The target is the endodeoxyribonuclease RusA from Gimesia fumaroli.

Target sequence: MQRMESVKFSVPGAPVAQPRQKFKRMGGFISNYTPEKHPVTDYKKAIRLSALEAYQGKPDGGPIALEVVFVFPRQSNKRWKTKPMPRYLHVQRNDVDNLLKAVMDALNEKIWVDDKQVCKVTATKWRAAGDEEPHTEITIKPINVG

Starting binder sequence: QSFGDLTEEERREMIRYLEQRLRFLISVYKVFKRRAKKRGKSKKSLEILKELIEEVREVIEELKKQ

The two are predicted to dock like this:
């Protein structure tokens, strides 16, 4: 009945894709000292902490539109002495679908109830502007029928 | 003691991984700290991140002993 308001927030840290597990088999030995084994876990935590600051409502139960802008660190060979240094498209690793999976996993049951509610997704991969730190911009809007 | 089963290569790889993880967490912590100063009210997030950073540092130091 009551739908969420649109929300927009920024997540600090370089984007990290959902990967194949590289260190999972070490987990039993290491788990006593580190609570999670892959960098995507920390990225998801940063997403969830940012979301908590931006949205205190109940998870929304209706159709959702999700927009994500991923801003990666600028390559060292693309830095020059004179401005402007605008964003440019990130055309290297990681695939946008794996990046989206990390975001959706982090936000599931936090802003919406179930990922299947996400009916529209827009995602763009950028390299940072010269004065810009790496981050992820997330916009979530209810889709209203009618 | 805890790390006796790792090969030298596995130990070095784990240290590199944890150091990358630590750099990420510190960069995130710095931004949350700036936000807390400007906006108030982010003590819980900072505590969570600080504890995690300390845990990761501890494991790195333990791996380097062996």
């Amino acid at each position: 009945m009551q739908r969420m308001e649109s929300v927009k927030f920024s997540v600090p840290g370089a984007p990290v894709a959902q990967p194949r597990q590289k260190f999972k088999r070490m987990g039993g030995f290491i788990s006593n000292y580190t609570p999670e084994k892959h960098p995507v876990t920390d990225y998801k935590k940063a997403i969830r902490l940012s979301a908590l600051e931006a949205y205190q409502g109940k998870p929304d139960g209706g159709p959702i539109a999700l927009e994500v802008v991923f801003v990666f660190p600028r390559q060292s060979n693309k830095r020059w002495k004179t401005k402007p240094m605008p964003r440019y498209l990130h055309v290297q690793r990681n695939d946008v679908d794996n990046l989206l999976k990390a975001v959706m996993d982090a936000l599931n049951e936090k802003i919406w109830v179930d990922d299947k509610q996400v009916c529209k997704v827009t995602a763009t991969k950028w390299r940072a502007a010269g004065d810009e730190e790496p981050h992820t911009e997330i916009t979530i809007k209810p889709i209203n029928v009618g | 003691q805890s790390f006796g089963d790792l090969t030298e290569e596995e130990r070095r790889e784990m240290i590199r991984y944890l150091e990358q993880r630590l750099r990420f967490l510190i960069s995130v912590y710095k931004v949350f700290k700036r936000r807390a100063k400007k906006r108030g009210k982010s003590k819980k997030s900072l505590e969570i991140l600080k504890e995690l950073i300390e845990e990761v540092r501890e494991v790195i130091e333990e791996l380097k002993k062996q």

All structures and changes in binding described here were computed, not measured.

The first design made the substitution V31->L in the binder's first helix, where valine rested against target P12. The variant's predicted affinity sank far below that of the starting design. It could not be placed reliably on the target, so the contacts offered no explanation, and valine was kept.

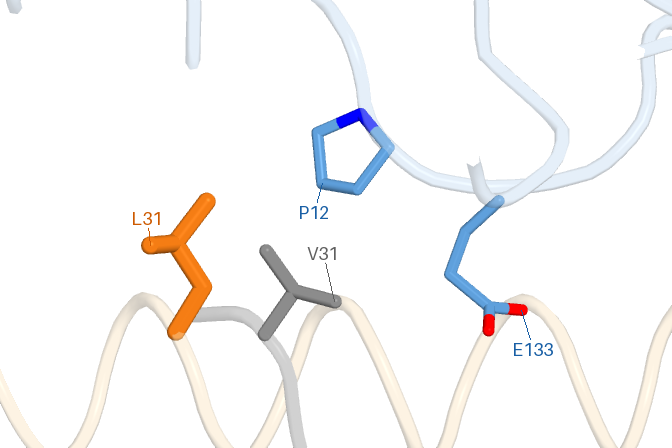
The V31->L substitution near target P12 and E133, with the old side chain in gray, the new one in orange and target residues in blue. Each close-up shows one of several predicted models, with close polar atoms joined by dashes; the discussion ignores those that don't recur across predictions.

R21->Y replaced an arginine in the same helix that formed a salt bridge with target D42. The binder with this substitution was predicted to be a much weaker hit than the starting design. Its position on the target became uncertain, plausibly because neutral tyrosine could not supply a countercharge to the aspartate.

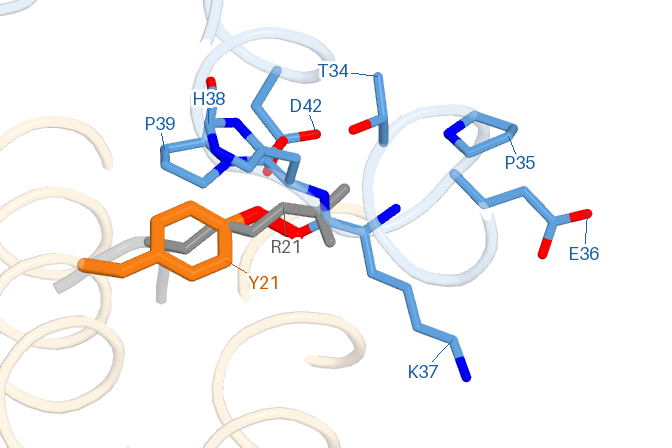
The R21->Y substitution with target K37, H38, P39 and D42.

F24->Y added a hydroxyl to a first-helix ring that lay against target G13, D42 and Y43. Predicted binding was enhanced, and this became the best design so far. Tyrosine touched target G13, A14, V16 and D42 and hydrogen-bonded to the backbone of A14, while binder V28 lost contact with target A46. The hydroxyl probably helped by giving the ring a polar anchor on the target's loop.

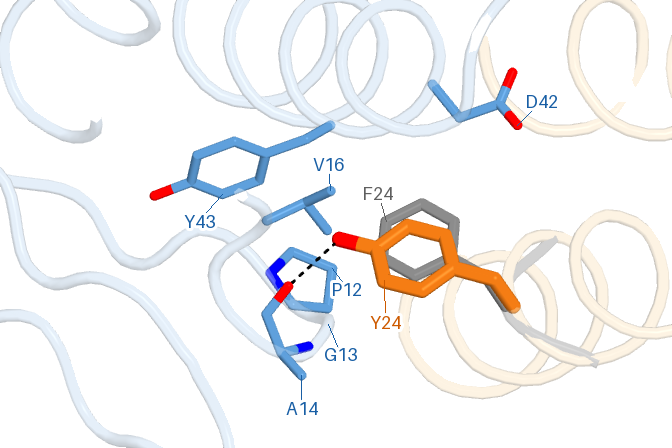
The F24->Y substitution with target G13, A14, V16, D42 and Y43.

With Y24 carried forward, L52->F enlarged a leucine in the binder's second helix that touched target K45. Under this substitution, predicted binding was worse. Phenylalanine kept that contact and reached target P35 and E36, while binder S2 and E55 gained contacts with target Y33 and P35, respectively. The added contacts did not explain the decline, and leucine stayed.

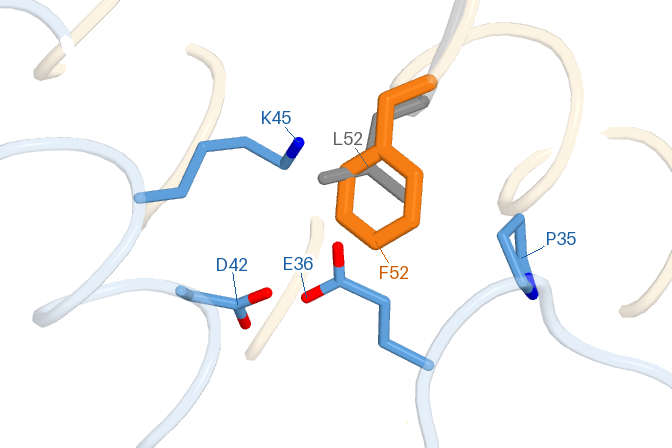
The L52->F substitution with target P35, E36, D42 and K45.

F32->D exchanged a first-helix ring that contacted target P12, L49, S50 and E53. Binding was expected to decrease sharply relative to the best design so far. No dependable bound arrangement emerged. Aspartate probably left a largely nonpolar patch uncovered while bringing a negative charge close to target E53.

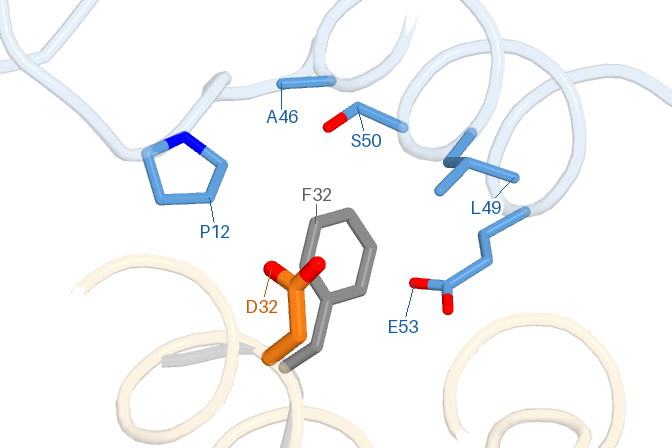
The F32->D variant laid onto the earlier design's pose, with target P12, A46, L49, S50 and E53.

R35->I replaced a first-helix arginine that touched target S10 and hydrogen-bonded to its backbone. In the prediction, this hurt binding severely. Isoleucine made no lasting contact with the target, presumably because its short, nonpolar side chain could neither reach the strand nor donate a hydrogen bond.

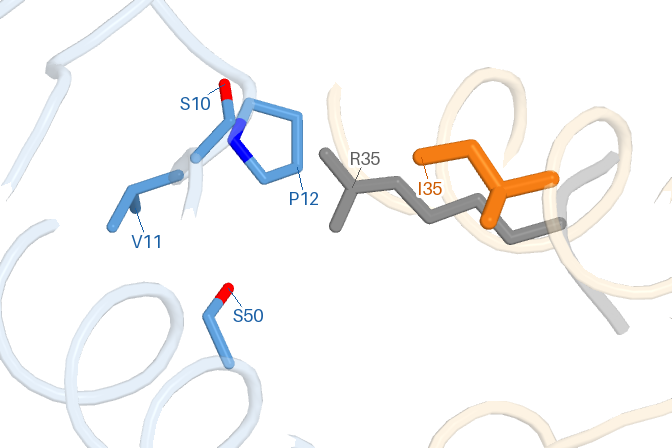
The R35->I substitution with target S10, V11, P12 and S50.

Y24->T removed the binder ring that met target G13, A14, V16 and D42, along with its hydrogen bond to A14. The variant's computed affinity fell far below that of the best design so far. Threonine had no stable partner on the target. Elsewhere, binder I48 gained contact with target K45, and binder S45 lost its hydrogen bond to target E53. Although threonine also carries a hydroxyl, it was probably too short to span the gap.

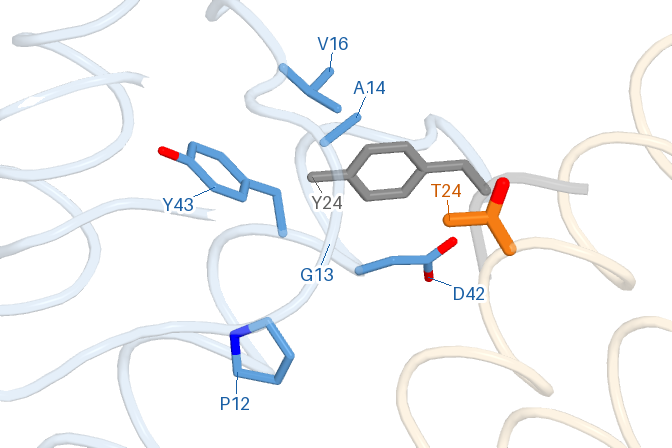
The Y24->T substitution with target G13, A14, V16, D42 and Y43.

D5->E lengthened an acidic residue in the binder's N-terminal loop that had no persistent target contact. The resulting binder was predicted to be a hit comparable to the best design so far. Glutamate likewise stayed free of the target, which probably made its extra length irrelevant. Aspartate was retained.

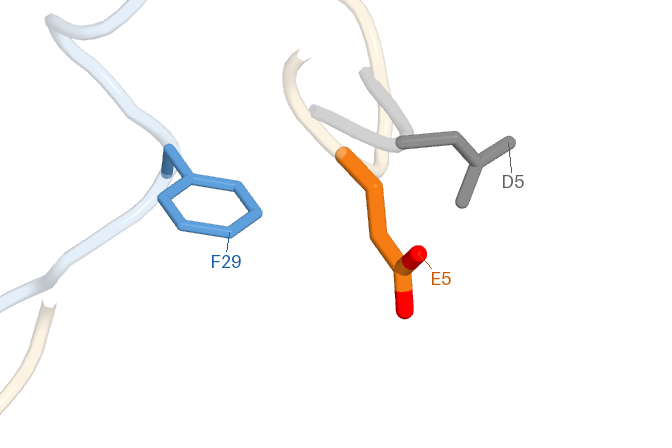
The D5->E substitution with target F29.

V31->W put a large ring where the binder's valine touched target P12. Predicted binding was preserved, and the substitution was not adopted. Tryptophan still met P12, but other contacts shifted. Binder R35, for example, traded its hydrogen bond to target S10 for a salt bridge with target E53, and binder V28 regained target A46. Gains and losses may have balanced. Since tryptophan was tolerated, bulk alone could not explain the earlier result with leucine.

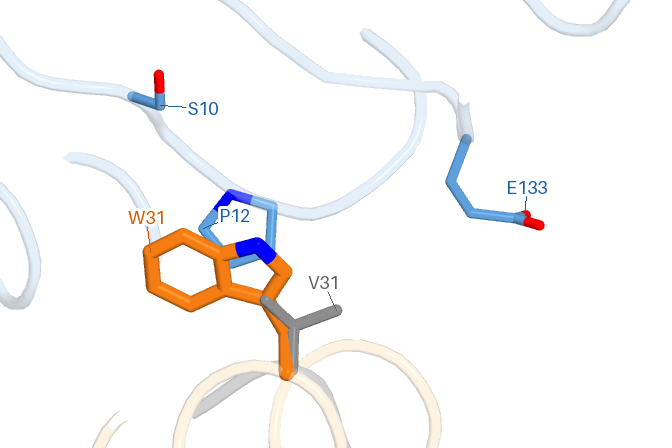
The V31->W substitution with target S10, P12 and E133.

D5->S removed the charge from the binder's loop aspartate, which had no regular partner on the target. Under this substitution, modelled binding was unaffected. Serine found no partner either, suggesting that the charge contributed little, and the best design so far stood.

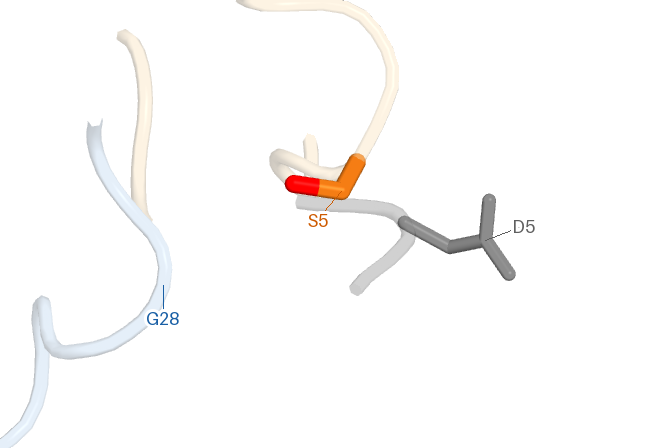
The D5->S substitution with target G28.

Y24->R exchanged the binder tyrosine, with its contacts to target G13, A14, V16 and D42, for a long, positively charged side chain. Binding was expected to stay level with the best design so far. Arginine only grazed target P39, while binder Q1 gained contact with target Y33. These contacts did not readily explain the result, though attraction to nearby target D42 may have compensated. Tyrosine was kept, but its hydrogen bond to A14 appeared not to be indispensable.

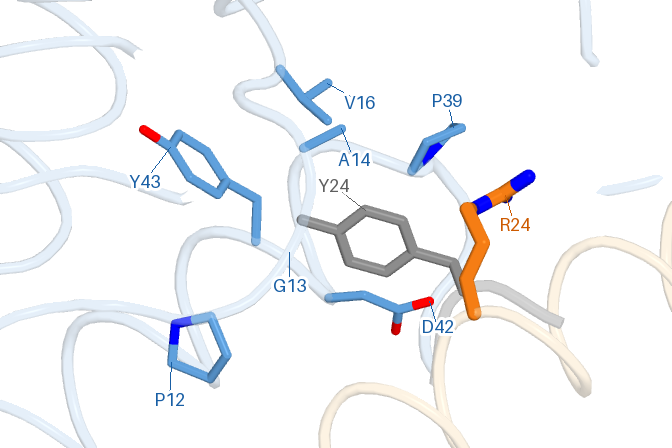
The Y24->R substitution with target G13, A14, V16, P39 and D42.

R35->D reversed the charge of the binder residue that hydrogen-bonded to the backbone of target S10. This was predicted to hurt binding. Aspartate made no sustained contact, although binder L6 gained one with target Y33. Like isoleucine, aspartate lacked arginine's reach and hydrogen-bond donors, which probably accounted for the loss.

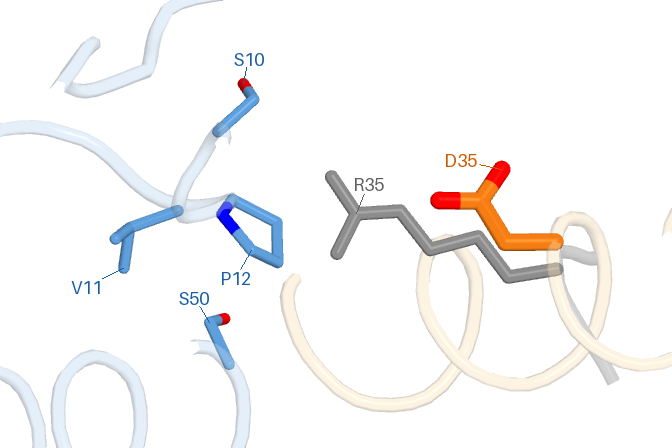
The R35->D substitution with target S10, V11, P12 and S50.

Y17->K replaced a first-helix tyrosine that touched target P39 and hydrogen-bonded to the backbone of target K37. The variant's predicted affinity rose above that of the best design so far, and K17 was carried forward with Y24. Lysine made no consistent contact with the target, so the contacts did not explain the gain. The tyrosine's interactions may have been worth less than they appeared.

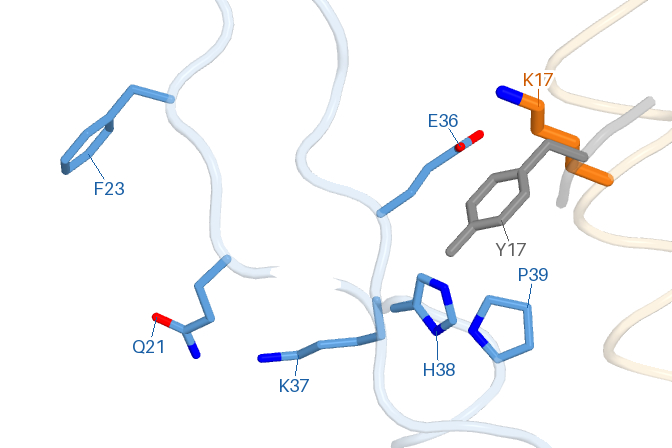
The Y17->K substitution with target F23, K37, H38 and P39.

S42->F altered the loop between the binder's helices, where serine had no steady target contact in the best design so far. This binder was predicted to be a comparable hit. Phenylalanine lay against target E53, and binder R39 formed a salt bridge with the same glutamate. These peripheral contacts apparently added little, and serine remained.

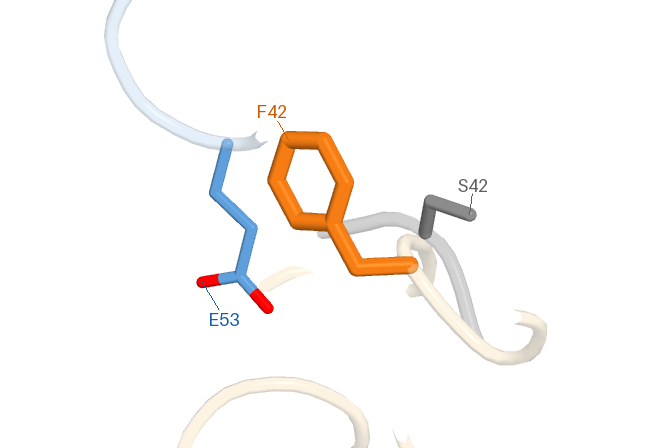
The S42->F substitution with target E53.

S45->A removed the hydroxyl from a second-helix serine that touched target L49 and hydrogen-bonded to target E53. Computed binding was preserved, leaving the best design so far unchanged. Alanine kept the contact with L49 but lost the hydrogen bond. Either that bond was worth little or alanine's preference for helices offset its loss.

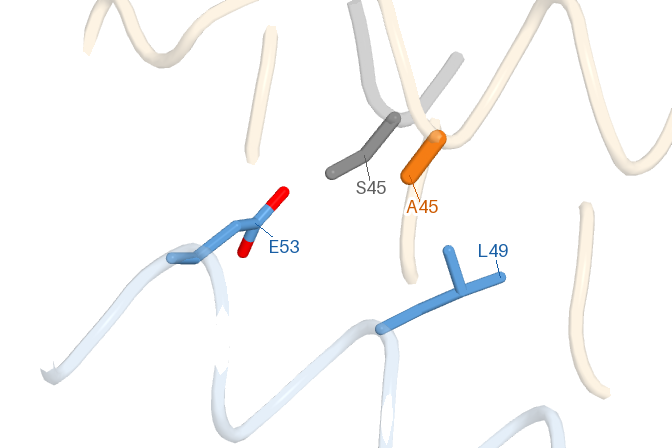
The S45->A substitution with target L49 and E53.

R35->I was next made in the binder carrying K17, where arginine still hydrogen-bonded to the backbone of target S10. Under this substitution, predicted binding was worse, though by less than in the earlier background. Isoleucine again failed to engage the target, supporting the inference that this position needed a long hydrogen-bond donor.

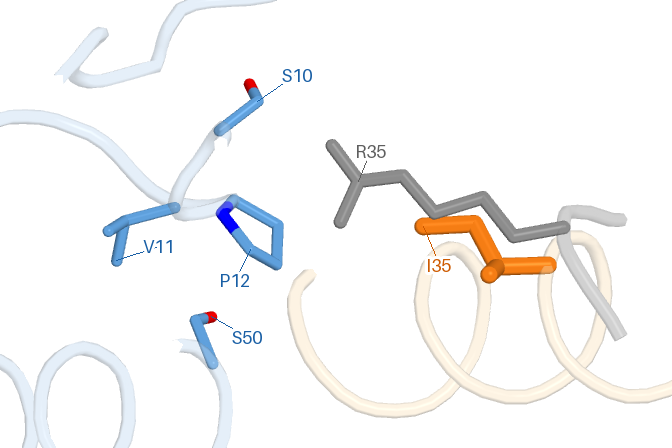
The R35->I substitution in the K17 binder, with target S10, V11, P12 and S50.

R21->M put a flexible, uncharged side chain in place of the binder arginine paired with target D42. Binding was expected to decrease greatly relative to the best design so far. As with tyrosine here, the complex could not be modelled with confidence. Methionine retained much of arginine's length, so the missing salt bridge was the likeliest cause.

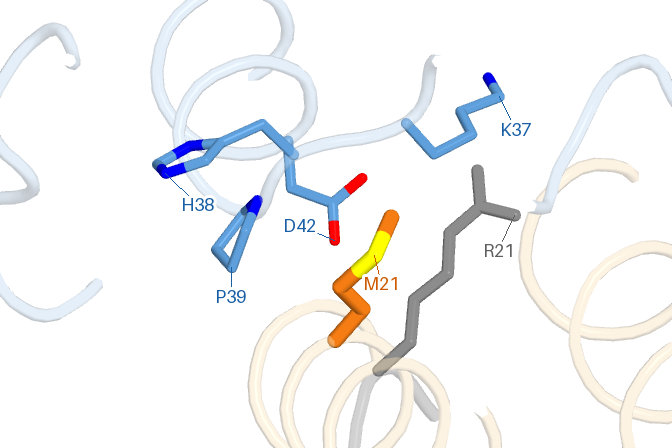
The R21->M substitution with target K37, H38, P39 and D42.

D5->G removed the side chain of the binder's loop aspartate, which still lacked a lasting target contact. In the prediction, this neither helped nor hurt binding, and it was not adopted. Glycine also stayed clear of the target, consistent with a position outside the interface.

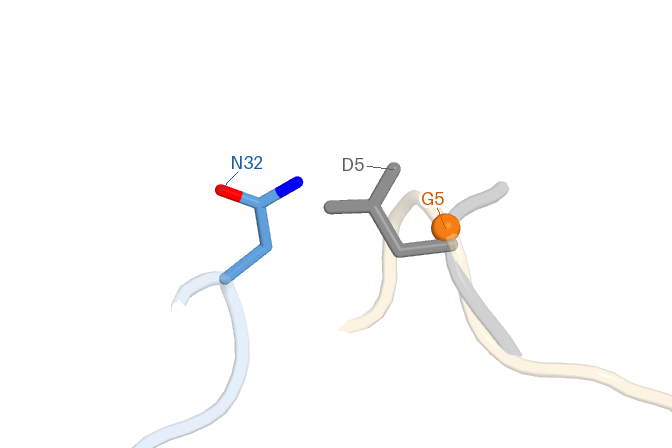
The D5->G substitution with target N32.

The best design overall carried F24->Y + Y17->K. It was predicted to bind far better than the starting design, and its interface was modelled with confidence.

Final binder sequence: QSFGDLTEEERREMIRKLEQRLRYLISVYKVFKRRAKKRGKSKKSLEILKELIEEVREVIEELKKQ

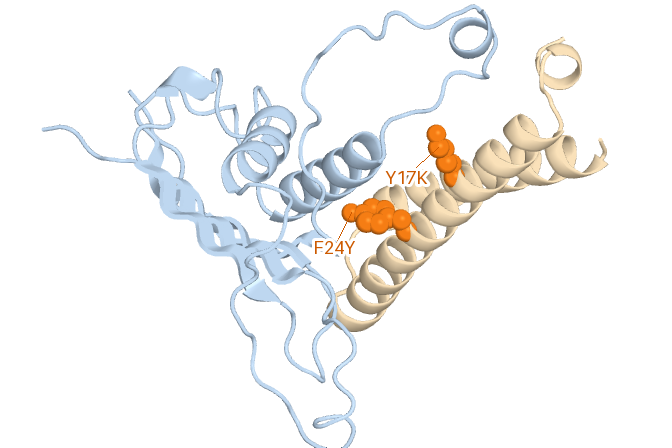
The final complex, with the target in pale blue, the binder in pale orange and the side chains changed by F24->Y + Y17->K as orange spheres.

The predictions favored a binder whose first helix presented an arginine at position 21 to pair with target D42, an aromatic ring at 32 over target P12, L49, S50 and E53, and an arginine at 35 to reach the backbone of target S10. At binder position 24, they favored tyrosine against target G13 and A14, although arginine did about as well. At 17, they preferred lysine to tyrosine despite its lack of contacts.

Nonpolar side chains completed the modelled interface. Binder V28 and V31 met target P12, binder L25 met target D42, and binder M14 met target Y33. From the second helix, binder L49 met target L49, and binder L52 met target K45. Binder positions 5, 42 and 45 tolerated the substitutions tried, as did 31 with tryptophan.

The predictions disfavored neutral replacements at binder position 21, threonine at 24, leucine at 31, aspartate at 32, isoleucine or aspartate at 35, and phenylalanine at 52. They rewarded a suitable side chain at a few anchoring positions more reliably than a broader spread of contacts.